# Designing an antibody Fv against single-stranded DNA-binding protein from Candidatus Pseudoruminococcus

Target sequence: MLNKVMLQGRLTDYPELKHTKSNKAVVDFFLAVEENRAVNGERNSNFFRCEAWGSTAEFICKYFEKGQQIIVDGRLSSNTYTDKDNVKRTNIFIVVEGVNFCGAKSSEAQQKEFENSFDTDMDVIS

Starting Fv, numbered sequentially along each chain: VH: EVQLVESGGGLVKPGGSLRLSCAASGYTISNTAMHWVRQAPGKGLEWIGYINNYELRIHYNEKFKTRFTISVDKAKNSAYLQMNSLRAEDTAVYYCTRELFFSPGFDYWGQGTLVTVSS VL: DIQMTQSPSSLSASVGDRVTITCRASEDILNSLAWYQQKPGKVPKLLIYDASTLHTGVPSRFSGTGSGTDYTLTISSLQPEDVATYFCQQSYNIPRTFGQGTKLEIK

Modelled complex:
């Protein structure tokens, strides 16, 4: 059951740590990933929704800010729902399992503070 | 060609209000951030706040949060700064400026619109 | 708030000189730093973002270095058109903050 994604991108906004009713930490954020070259004369960016839980969420919120580069690895997940207009919709998002820094200067202190930034805890129960 | 054009500046008495507009052309604002920055005559630059047009999140410098409101009208490809309870120290040139999510930094600036608050 | 302190406040240099302007942040900003040039009577222009990445169309005589709290803008060979005020700006935290500016003149 191989399901692995690796992306390098920039956070589109300042991450906001939230907690569920069961007090599990969660963060939702988007990564902007620039396409290497212009397609049809225009440079584009792709936006990927990411979700992190527990200590991984806390680590991201503590050490990463809007516009900073981040390397995430994790797995693709999806959910399907029916919207107000009775149209089936599928959300595809990355469940973050691991986080790495882009750049030499910040990695030492940030990496030491959380022992297990690669946890994949997910609170799916209200 | 990317252009930002501010409008709505002028002379206003203390306590008054003004609404500044920033019309964008040459690109669609929906996948960018739009910032407001001001510069008092002969002075440095002061950041007011921004709107993330992708997520529609708004962030303010706390100094302005109670008096200034940022908004966007995607259909008009425009952003707005509503300024209330204006004071003499709000006299400045007001700029809107673009920030791309994949390339930080304010890469395009409008020409600015002068706001003068004087009795 | 993260305070950005530029030095010097002003300087004069001759055409061809190597010019450096420094910017110090009150805390680590993780290379989230931009440099802007504002010529007299004009709007600011982006020179550098991410501390060292040259913005498209900016002449290669401009460069940025630094990390942590200390950053430097360098003009390798000053040209007459480089007369301007230069600002640094951090984007690490809200509020975004600018240095007070460095006025550069030609002798």
């Amino acid at each position: 059951m191989l399901n692995k994604v690796m992306l390098q991108g920039r956070l589109t906004d300042y991450p906001e740590l939230k907690h569920t009713k069961s007090n599990k930490a969660v963060v939702d954020f988007f990564l902007a990933v620039e396409e290497n070259r212009a397609v049809n004369g225009e440079r584009n960016s792709n936006f990927f929704r990411c979700e992190a839980w527990g200590s991984t969420a806390e680590f991201i919120c503590k050490y990463f800010e809007k516009g900073q580069q981040i390397i995430v690895d994790g797995r693709l997940s999806s959910n399907t729902y029916t919207d107000k207009d009775n149209v089936k919709r599928t959300n595809i998002f990355i469940v973050v399992e691991g986080v790495n820094f882009c750049g030499a200067k910040s990695s030492e202190a940030q990496q030491k503070e959380f022992e297990n930034s690669f946890d994949t805890d997910m609170d799916v129960i209200s | 060609e990317v252009q930002l054009v501010e409008s709505g500046g002028g002379l206003v008495k203390p306590g008054g209000s003004l609404r500044l507009s920033c019309a964008a052309s040459g690109y669609t604002i929906s996948n960018t951030a739009m910032h407001w920055v001001r510069q008092a005559p002969g002075k440095g630059l002061e950041w007011i706040g921004y709107i993330n047009n992708y997520e529609l999140r708004i962030h303010y410098n706390e100094k302005f949060k109670t008096r200034f409101t940022i908004s966007v009208d995607k259909a008009k490809n425009s952003a707005y700064l509503q300024m209330n309870s204006l004071r003499a120290e709000d006299t400045a040139v007001y700029y809107c400026t673009r920030e791309l999510f994949f390339s930080p930094g304010f890469d395009y600036w409008g020409q600015g619109t002068l706001v003068t608050v004087s009795s | 708030d993260i305070q950005m302190t530029q030095s010097p406040s002003s300087l004069s240099a001759s055409v061809g000189d190597r010019v450096t302007i420094t910017c110090r942040a009150s805390e680590d900003i993780l290379n989230s730093l931009a440099w802007y040039q504002q010529k007299p009577g004009k709007v600011p222009k982006l020179l550098i973002y991410d501390a060292s990445t040259l913005h498209t169309g900016v002449p290669s005589r401009f460069s940025g270095t630094g990390s942590g709290t200390d950053y430097t803008l360098t003009i390798s060979s000053l040209q007459p058109e480089d007369v301007a005020t230069y600002f640094c700006q951090q984007s690490y935290n809200i509020p975004r903050t600018f240095g007070q500016g460095t006025k550069l003149e030609i002798k």

All structures and outcomes here came from computational prediction, and none was measured.

## Candidate 1

Model output for heavy-chain Asn52→Gly/Pro104→Asp showed essentially unaltered binding to the target. In CDR-H2, Asn52 had hydrogen-bonded to the target's Asp13 and Thr12 backbone, whereas glycine only grazed Asp13. In CDR-H3, Pro104 had rested against target Arg10, and aspartate turned that contact into a salt bridge.

The pose shifted, bringing heavy-chain Arg57 into a salt bridge with target Glu16 but breaking the hydrogen bond from heavy-chain Glu55 to target Thr12. Gains and losses may have cancelled. The starting design remained the running best.

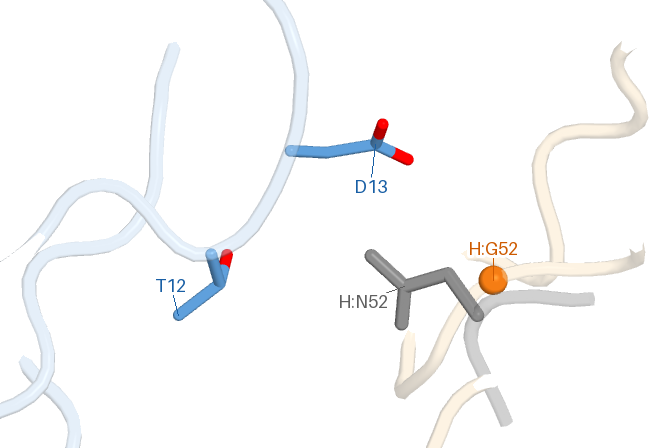
Heavy-chain Asn52→Gly beside target Thr12 and Asp13, with the old side chain gray, the new one orange and target residues blue. Throughout, dashed lines are the polar contacts of just the one model drawn; the text follows the consensus of the predictions, so the two can differ.

## Candidate 2

The light-chain Asp28→Gly/Ile94→Thr variant was predicted to bind far less strongly, and no reliable complex could be modelled. Ile94 in CDR-L3 had lain against the target's Tyr14, a ring that the smaller, more polar threonine might cover poorly. Asp28 in CDR-L1 had no consistent target contact, though glycine could have loosened its loop. Either mutation might have been responsible, and neither was kept.

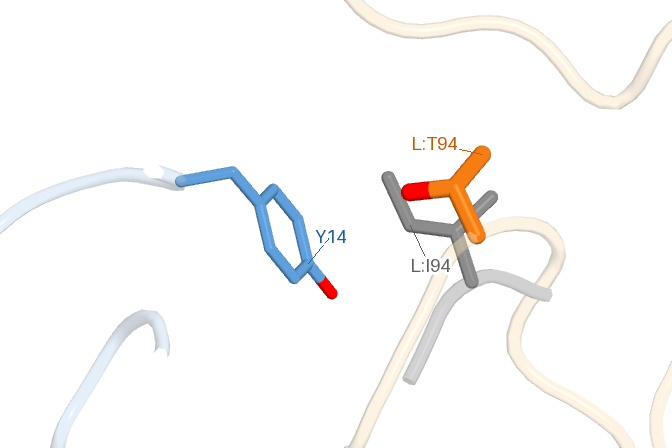
Light-chain Ile94→Thr with target Tyr14.

## Candidate 3

What heavy-chain Glu99→Asp produced was tighter predicted binding. This CDR-H3 position formed a salt bridge with Lys66, in a target loop, both before and after the mutation. Nearby, heavy-chain Phe102 gained a contact with target Asn44.

Aspartate carries the same charge on a side chain one carbon shorter, so it may have held the lysine with less flexibility or let the loop settle closer. This candidate became the running best.

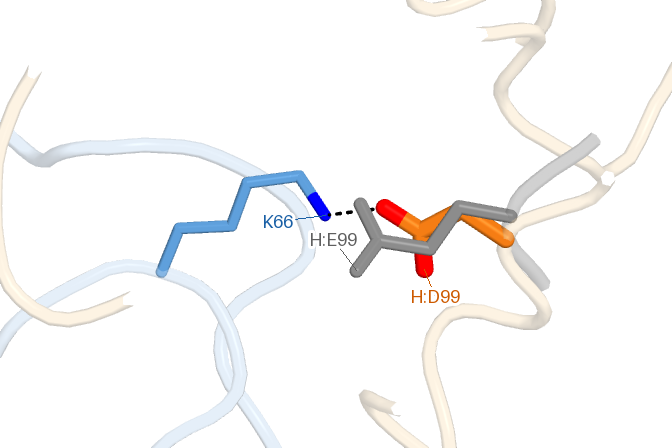
Heavy-chain Glu99→Asp with target Lys66.

## Candidate 4

In the heavy-chain Tyr54→Leu/light-chain Leu30→Phe variant, the modelled interaction with the target was strengthened. Tyr54 in CDR-H2 had leaned on Phe30 and Phe47, both in target strands. Leucine kept those contacts and added target Thr12, suggesting that a branched aliphatic group suited this hydrophobic patch.

In CDR-L1, the change to phenylalanine moved the contact from target Gln110 to Lys105, and light-chain Tyr92 picked up target Gln68. Heavy-chain Asn52 and Glu55 lost their hydrogen bonds to target Thr12. The two mutations were carried forward together, with their separate contributions unknown.

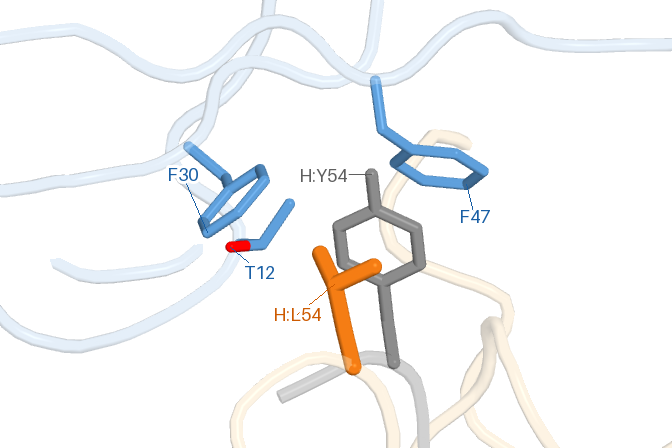
Heavy-chain Tyr54→Leu with target Thr12, Phe30 and Phe47.

## Candidate 5

For heavy-chain Tyr50→Met/His59→Tyr, the model indicated severely impaired binding. Tyr50 in CDR-H2 had hydrogen-bonded to the target's Asp13 while sitting against Asp13, Tyr14 and Lys66. Methionine, with neither ring nor hydroxyl, retained only Lys66.

Tyrosine at position 59 preserved the histidine's hydrogen bond to target Asp13 and added close contact with Asp13 and Tyr14. The loss of Tyr50 therefore seemed the likelier cause, although the pair was not separated. The running best was unchanged.

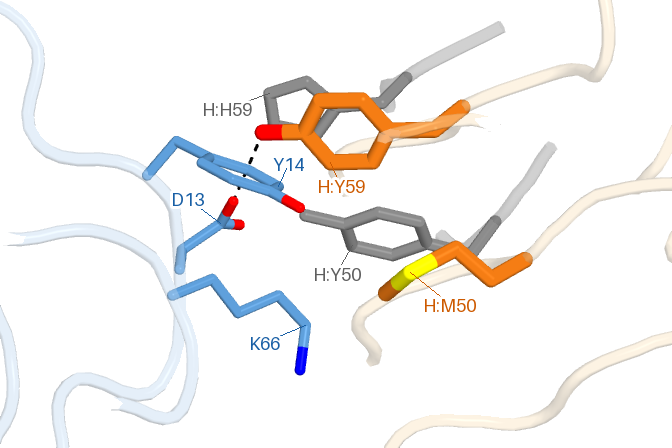
Heavy-chain Tyr50→Met/His59→Tyr with target Asp13, Tyr14 and Lys66.

## Candidate 6

The heavy-chain Leu54→Ser/light-chain Tyr49→Phe variant was expected to bind much less strongly, and the prediction did not settle on a trustworthy pose. Leu54 had covered the target's Thr12, Phe30 and Phe47, a surface for which serine was probably too small and polar. Tyr49, a framework residue, had only brushed target Arg10 and Arg43, so removing its hydroxyl looked like the lesser disturbance. Both mutations were dropped.

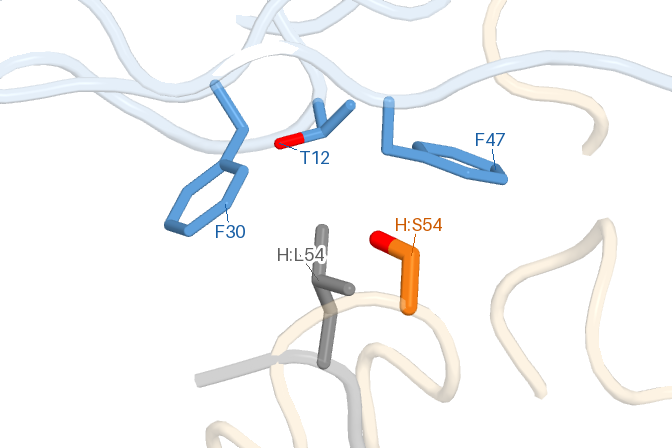
Heavy-chain Leu54→Ser with target Thr12, Phe30 and Phe47.

## Candidate 7

Heavy-chain Tyr50→Lys/Asn52→Ser produced far weaker predicted binding, with no dependable placement of the Fv on the target. Both original residues had hydrogen-bonded to target Asp13. Lysine might in principle pair with that aspartate, but it gave up the ring that met target Tyr14 and put a positive charge near target Lys66. Serine may have been too short to stand in for asparagine. Candidate 4 stayed the running best.

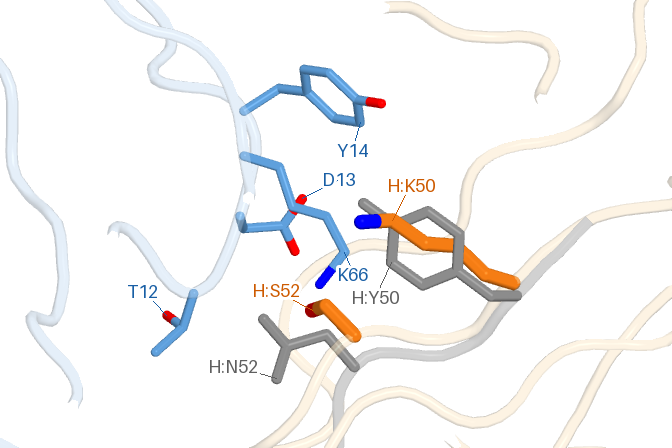
Heavy-chain Tyr50→Lys/Asn52→Ser laid onto the earlier design's pose, with target Thr12, Asp13, Tyr14 and Lys66.

## Candidate 8

In the heavy-chain Arg57→Glu/light-chain Asp50→Glu variant, the computed interaction was weakened. Arg57 in CDR-H2 had lain along the target's Asp13, forming a salt bridge with it and a hydrogen bond to the Tyr14 backbone. Glutamate kept only a faint contact with Asp13, and its negative charge was plausibly unwelcome near both that residue and target Glu16.

The CDR-L2 mutation appeared milder, since Glu50 maintained the salt bridge to target Arg10 and added a hydrogen bond to target Gln69. Neither mutation was adopted.

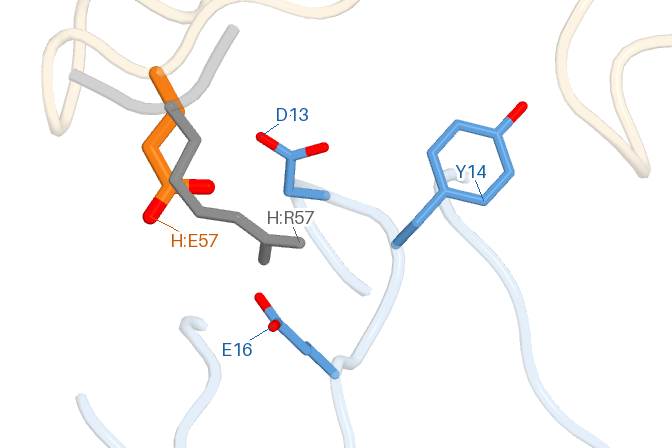
Heavy-chain Arg57→Glu with target Asp13, Tyr14 and Glu16.

## Candidate 9

Model output for heavy-chain Tyr50→Phe/Leu54→Ile pointed to impaired binding. Phenylalanine preserved the ring contacts with the target's Asp13, Tyr14 and Lys66 but could not hydrogen-bond to Asp13. Isoleucine still met target Phe30 and Phe47 but no longer reached Thr12.

Each conservative mutation thus removed one interaction, and either could have mattered. New contacts from heavy-chain His59 to target Asp13 and heavy-chain Phe101 to target Lys66 apparently did not compensate. The running best stood.

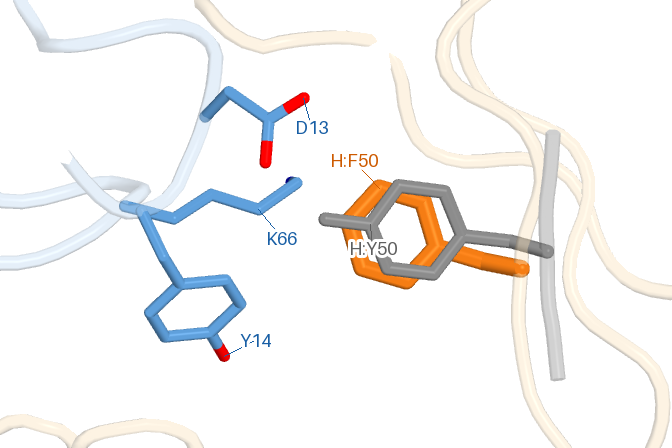
Heavy-chain Tyr50→Phe with target Asp13, Tyr14 and Lys66.

## Candidate 10

The heavy-chain Leu54→Ile/light-chain Phe30→Ile variant was predicted to bind less strongly. Ile54 again held the target's Phe30 and Phe47 while missing Thr12. On the light chain, Ile30 touched target Gln110 instead of Lys105, and Tyr92 lost target Gln68.

With Ile54 now present in two candidates predicted to be weaker, its branching close to the backbone seemed a poorer fit than leucine's shape, though it was never tried alone. This pair was discarded.

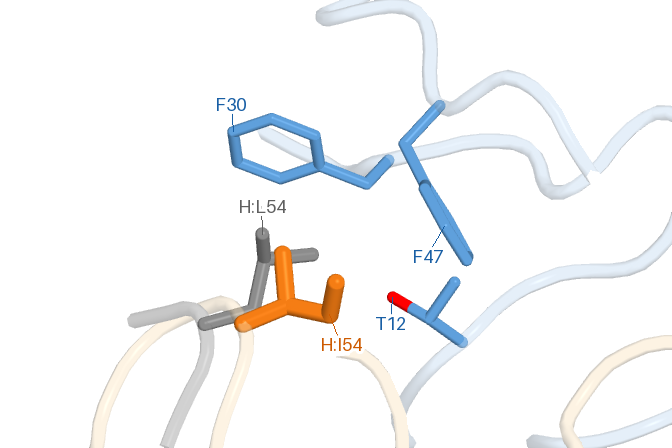
Heavy-chain Leu54→Ile with target Thr12, Phe30 and Phe47.

## Candidate 11

What light-chain Ile94→Leu gave was practically unaltered predicted binding. Leucine sat against the target's Tyr14 as isoleucine had. This site apparently accepted either branching pattern in a hydrophobic side chain of that size. The running best kept Ile94.

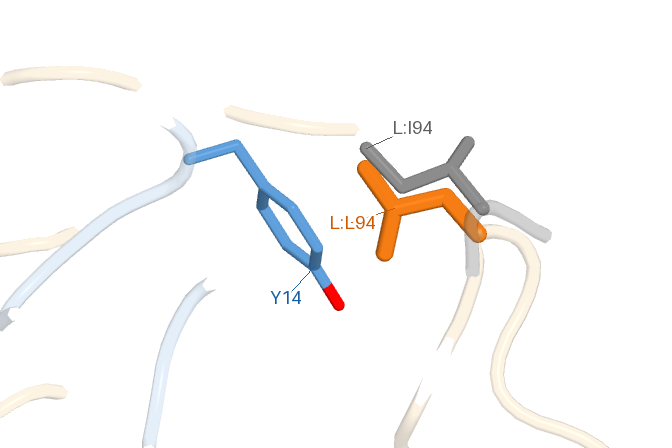
Light-chain Ile94→Leu with target Tyr14.

## Candidate 12

In the heavy-chain Arg57→Ile/light-chain Tyr49→Phe variant, the modelled interaction was largely preserved. Isoleucine stayed against the target's Asp13 but gave up the salt bridge and the hydrogen bond to the Tyr14 backbone. Phe49 only skimmed target Arg10.

Arginine's charge thus seemed dispensable, suggesting that any cost of Glu57 in candidate 8 came from repulsion or lost packing. Tolerance of Phe49 here also pointed to Ser54 as the main problem in candidate 6. The running best did not change.

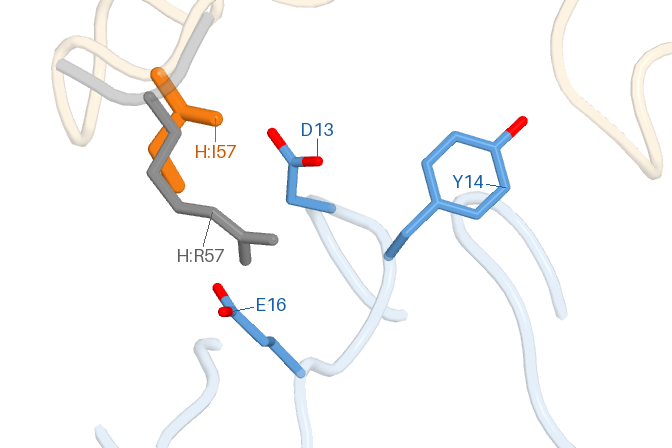
Heavy-chain Arg57→Ile with target Asp13, Tyr14 and Glu16.

## Candidate 13

For heavy-chain Phe101→Leu/Phe106→Leu, the model predicted improved binding. In CDR-H3, Phe101 had contacted the target's Thr12 and Phe47, and leucine kept only Thr12. Position 106 had no persistent target contact with either residue.

Elsewhere on the heavy chain, Asn52 and Glu55 regained their hydrogen bonds to target Thr12 and His59 moved against target Asp13, while Phe102 lost its backbone hydrogen bond to target Arg10. The mutated residues' own contacts did not explain the gain, but smaller side chains may have let CDR-H2 seat better. Both mutations entered the running best.

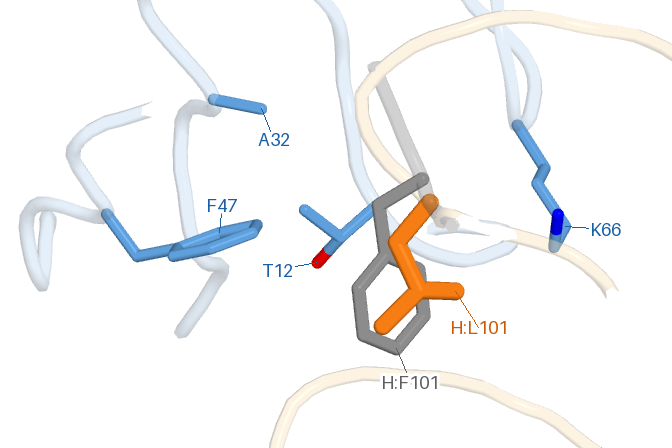
Heavy-chain Phe101→Leu with target Thr12, Ala32, Phe47 and Lys66.

## Candidate 14

The heavy-chain Leu101→Asp/light-chain Tyr49→Trp variant was predicted to bind far less strongly. Aspartate traded leucine's contact with target Thr12 for a salt bridge to target Arg43, and tryptophan pressed against target Arg10, which tyrosine had scarcely reached.

Meanwhile, heavy-chain Phe102 gained target Thr12 but lost Glu34, Arg43 and Asn44. The new charge or the bulkier framework ring may have displaced CDR-H3, costing more than the salt bridge returned. Neither mutation was retained.

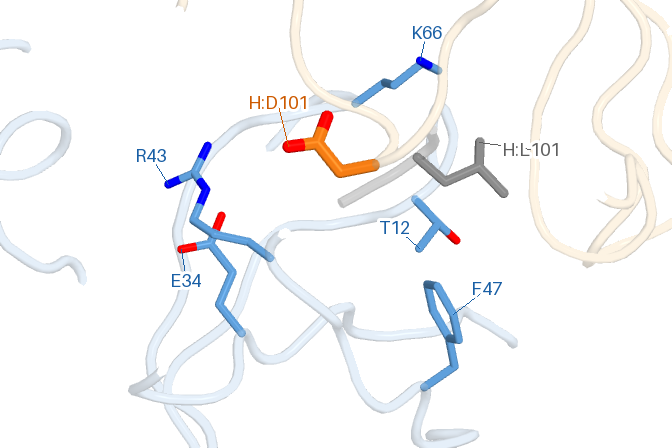
Heavy-chain Leu101→Asp with target Thr12, Glu34, Arg43, Phe47 and Lys66.

## Candidate 15

Heavy-chain His59→Met/Phe102→Arg produced much weaker computed binding. His59 had hydrogen-bonded to the target's Asp13 and nestled against Asp13 and Tyr14, whereas methionine made no lasting contact.

Phe102 had spread across target Glu34, Arg43, Asn44, Ser45 and Phe47. Arginine kept only Ser45 and formed a salt bridge with target Glu42, while heavy-chain Ser103 lost its hydrogen bond to target Arg43. Damage at both sites probably outweighed the new charge pair, and the mutations were not kept.

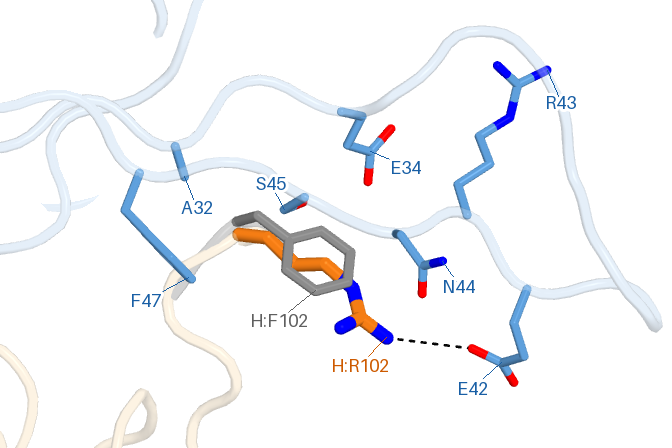
Heavy-chain Phe102→Arg with target Ala32, Glu34, Glu42, Arg43, Asn44, Ser45 and Phe47.

## Final design

Candidate 13 was the best overall, with a confidently modelled interface and far better predicted binding than the starting Fv. It carried heavy-chain Tyr54→Leu/Glu99→Asp/Phe101→Leu/Phe106→Leu and light-chain Leu30→Phe.

Final sequence: VH: EVQLVESGGGLVKPGGSLRLSCAASGYTISNTAMHWVRQAPGKGLEWIGYINNLELRIHYNEKFKTRFTISVDKAKNSAYLQMNSLRAEDTAVYYCTRDLLFSPGLDYWGQGTLVTVSS VL: DIQMTQSPSSLSASVGDRVTITCRASEDIFNSLAWYQQKPGKVPKLLIYDASTLHTGVPSRFSGTGSGTDYTLTISSLQPEDVATYFCQQSYNIPRTFGQGTKLEIK

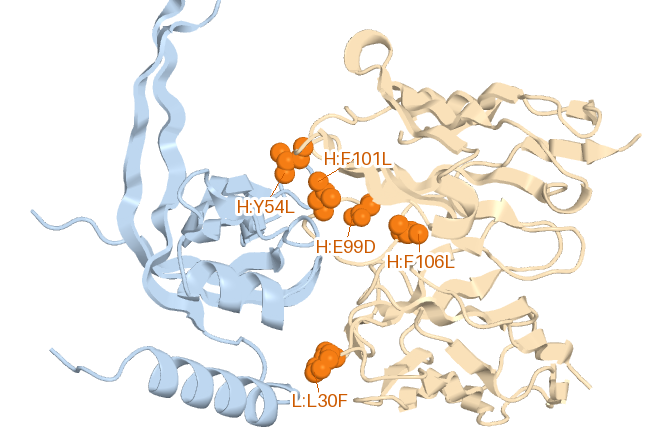
The final complex, with the target pale blue, the binder pale orange and side chains that differ from the start as orange spheres.

## What the predictions favored

Around the target's Thr12–Tyr14 loop, the predictions favored hydrogen-bonding side chains at heavy-chain Tyr50, Asn52, Glu55 and His59, with isoleucine or leucine at light-chain 94 against target Tyr14. Every candidate that replaced Tyr50 fared worse, though each carried a second mutation. Heavy-chain 57 accepted arginine or isoleucine.

For target Thr12, Phe30 and Phe47, the preferred partner was heavy-chain Leu54, with heavy-chain Leu101 also on Thr12. Heavy-chain Phe102 supplied a broad aromatic contact over target Glu34, Arg43–Ser45 and Phe47. Acidic residues met the target's basic ones: light-chain Asp50 paired with Arg10, and heavy-chain Asp99, the only mutation to improve the prediction on its own, paired with Lys66. Light-chain Phe30 was retained, but its partner varied between models, ending at target Gln110.

Judging from paired mutations, the predictions argued against serine or isoleucine at heavy-chain 54, glutamate at heavy-chain 57, methionine at heavy-chain 59 and possibly threonine at light-chain 94. They also disfavored trading the hydrophobic residues at heavy-chain 101 and 102 for charged ones, even when a new salt bridge formed.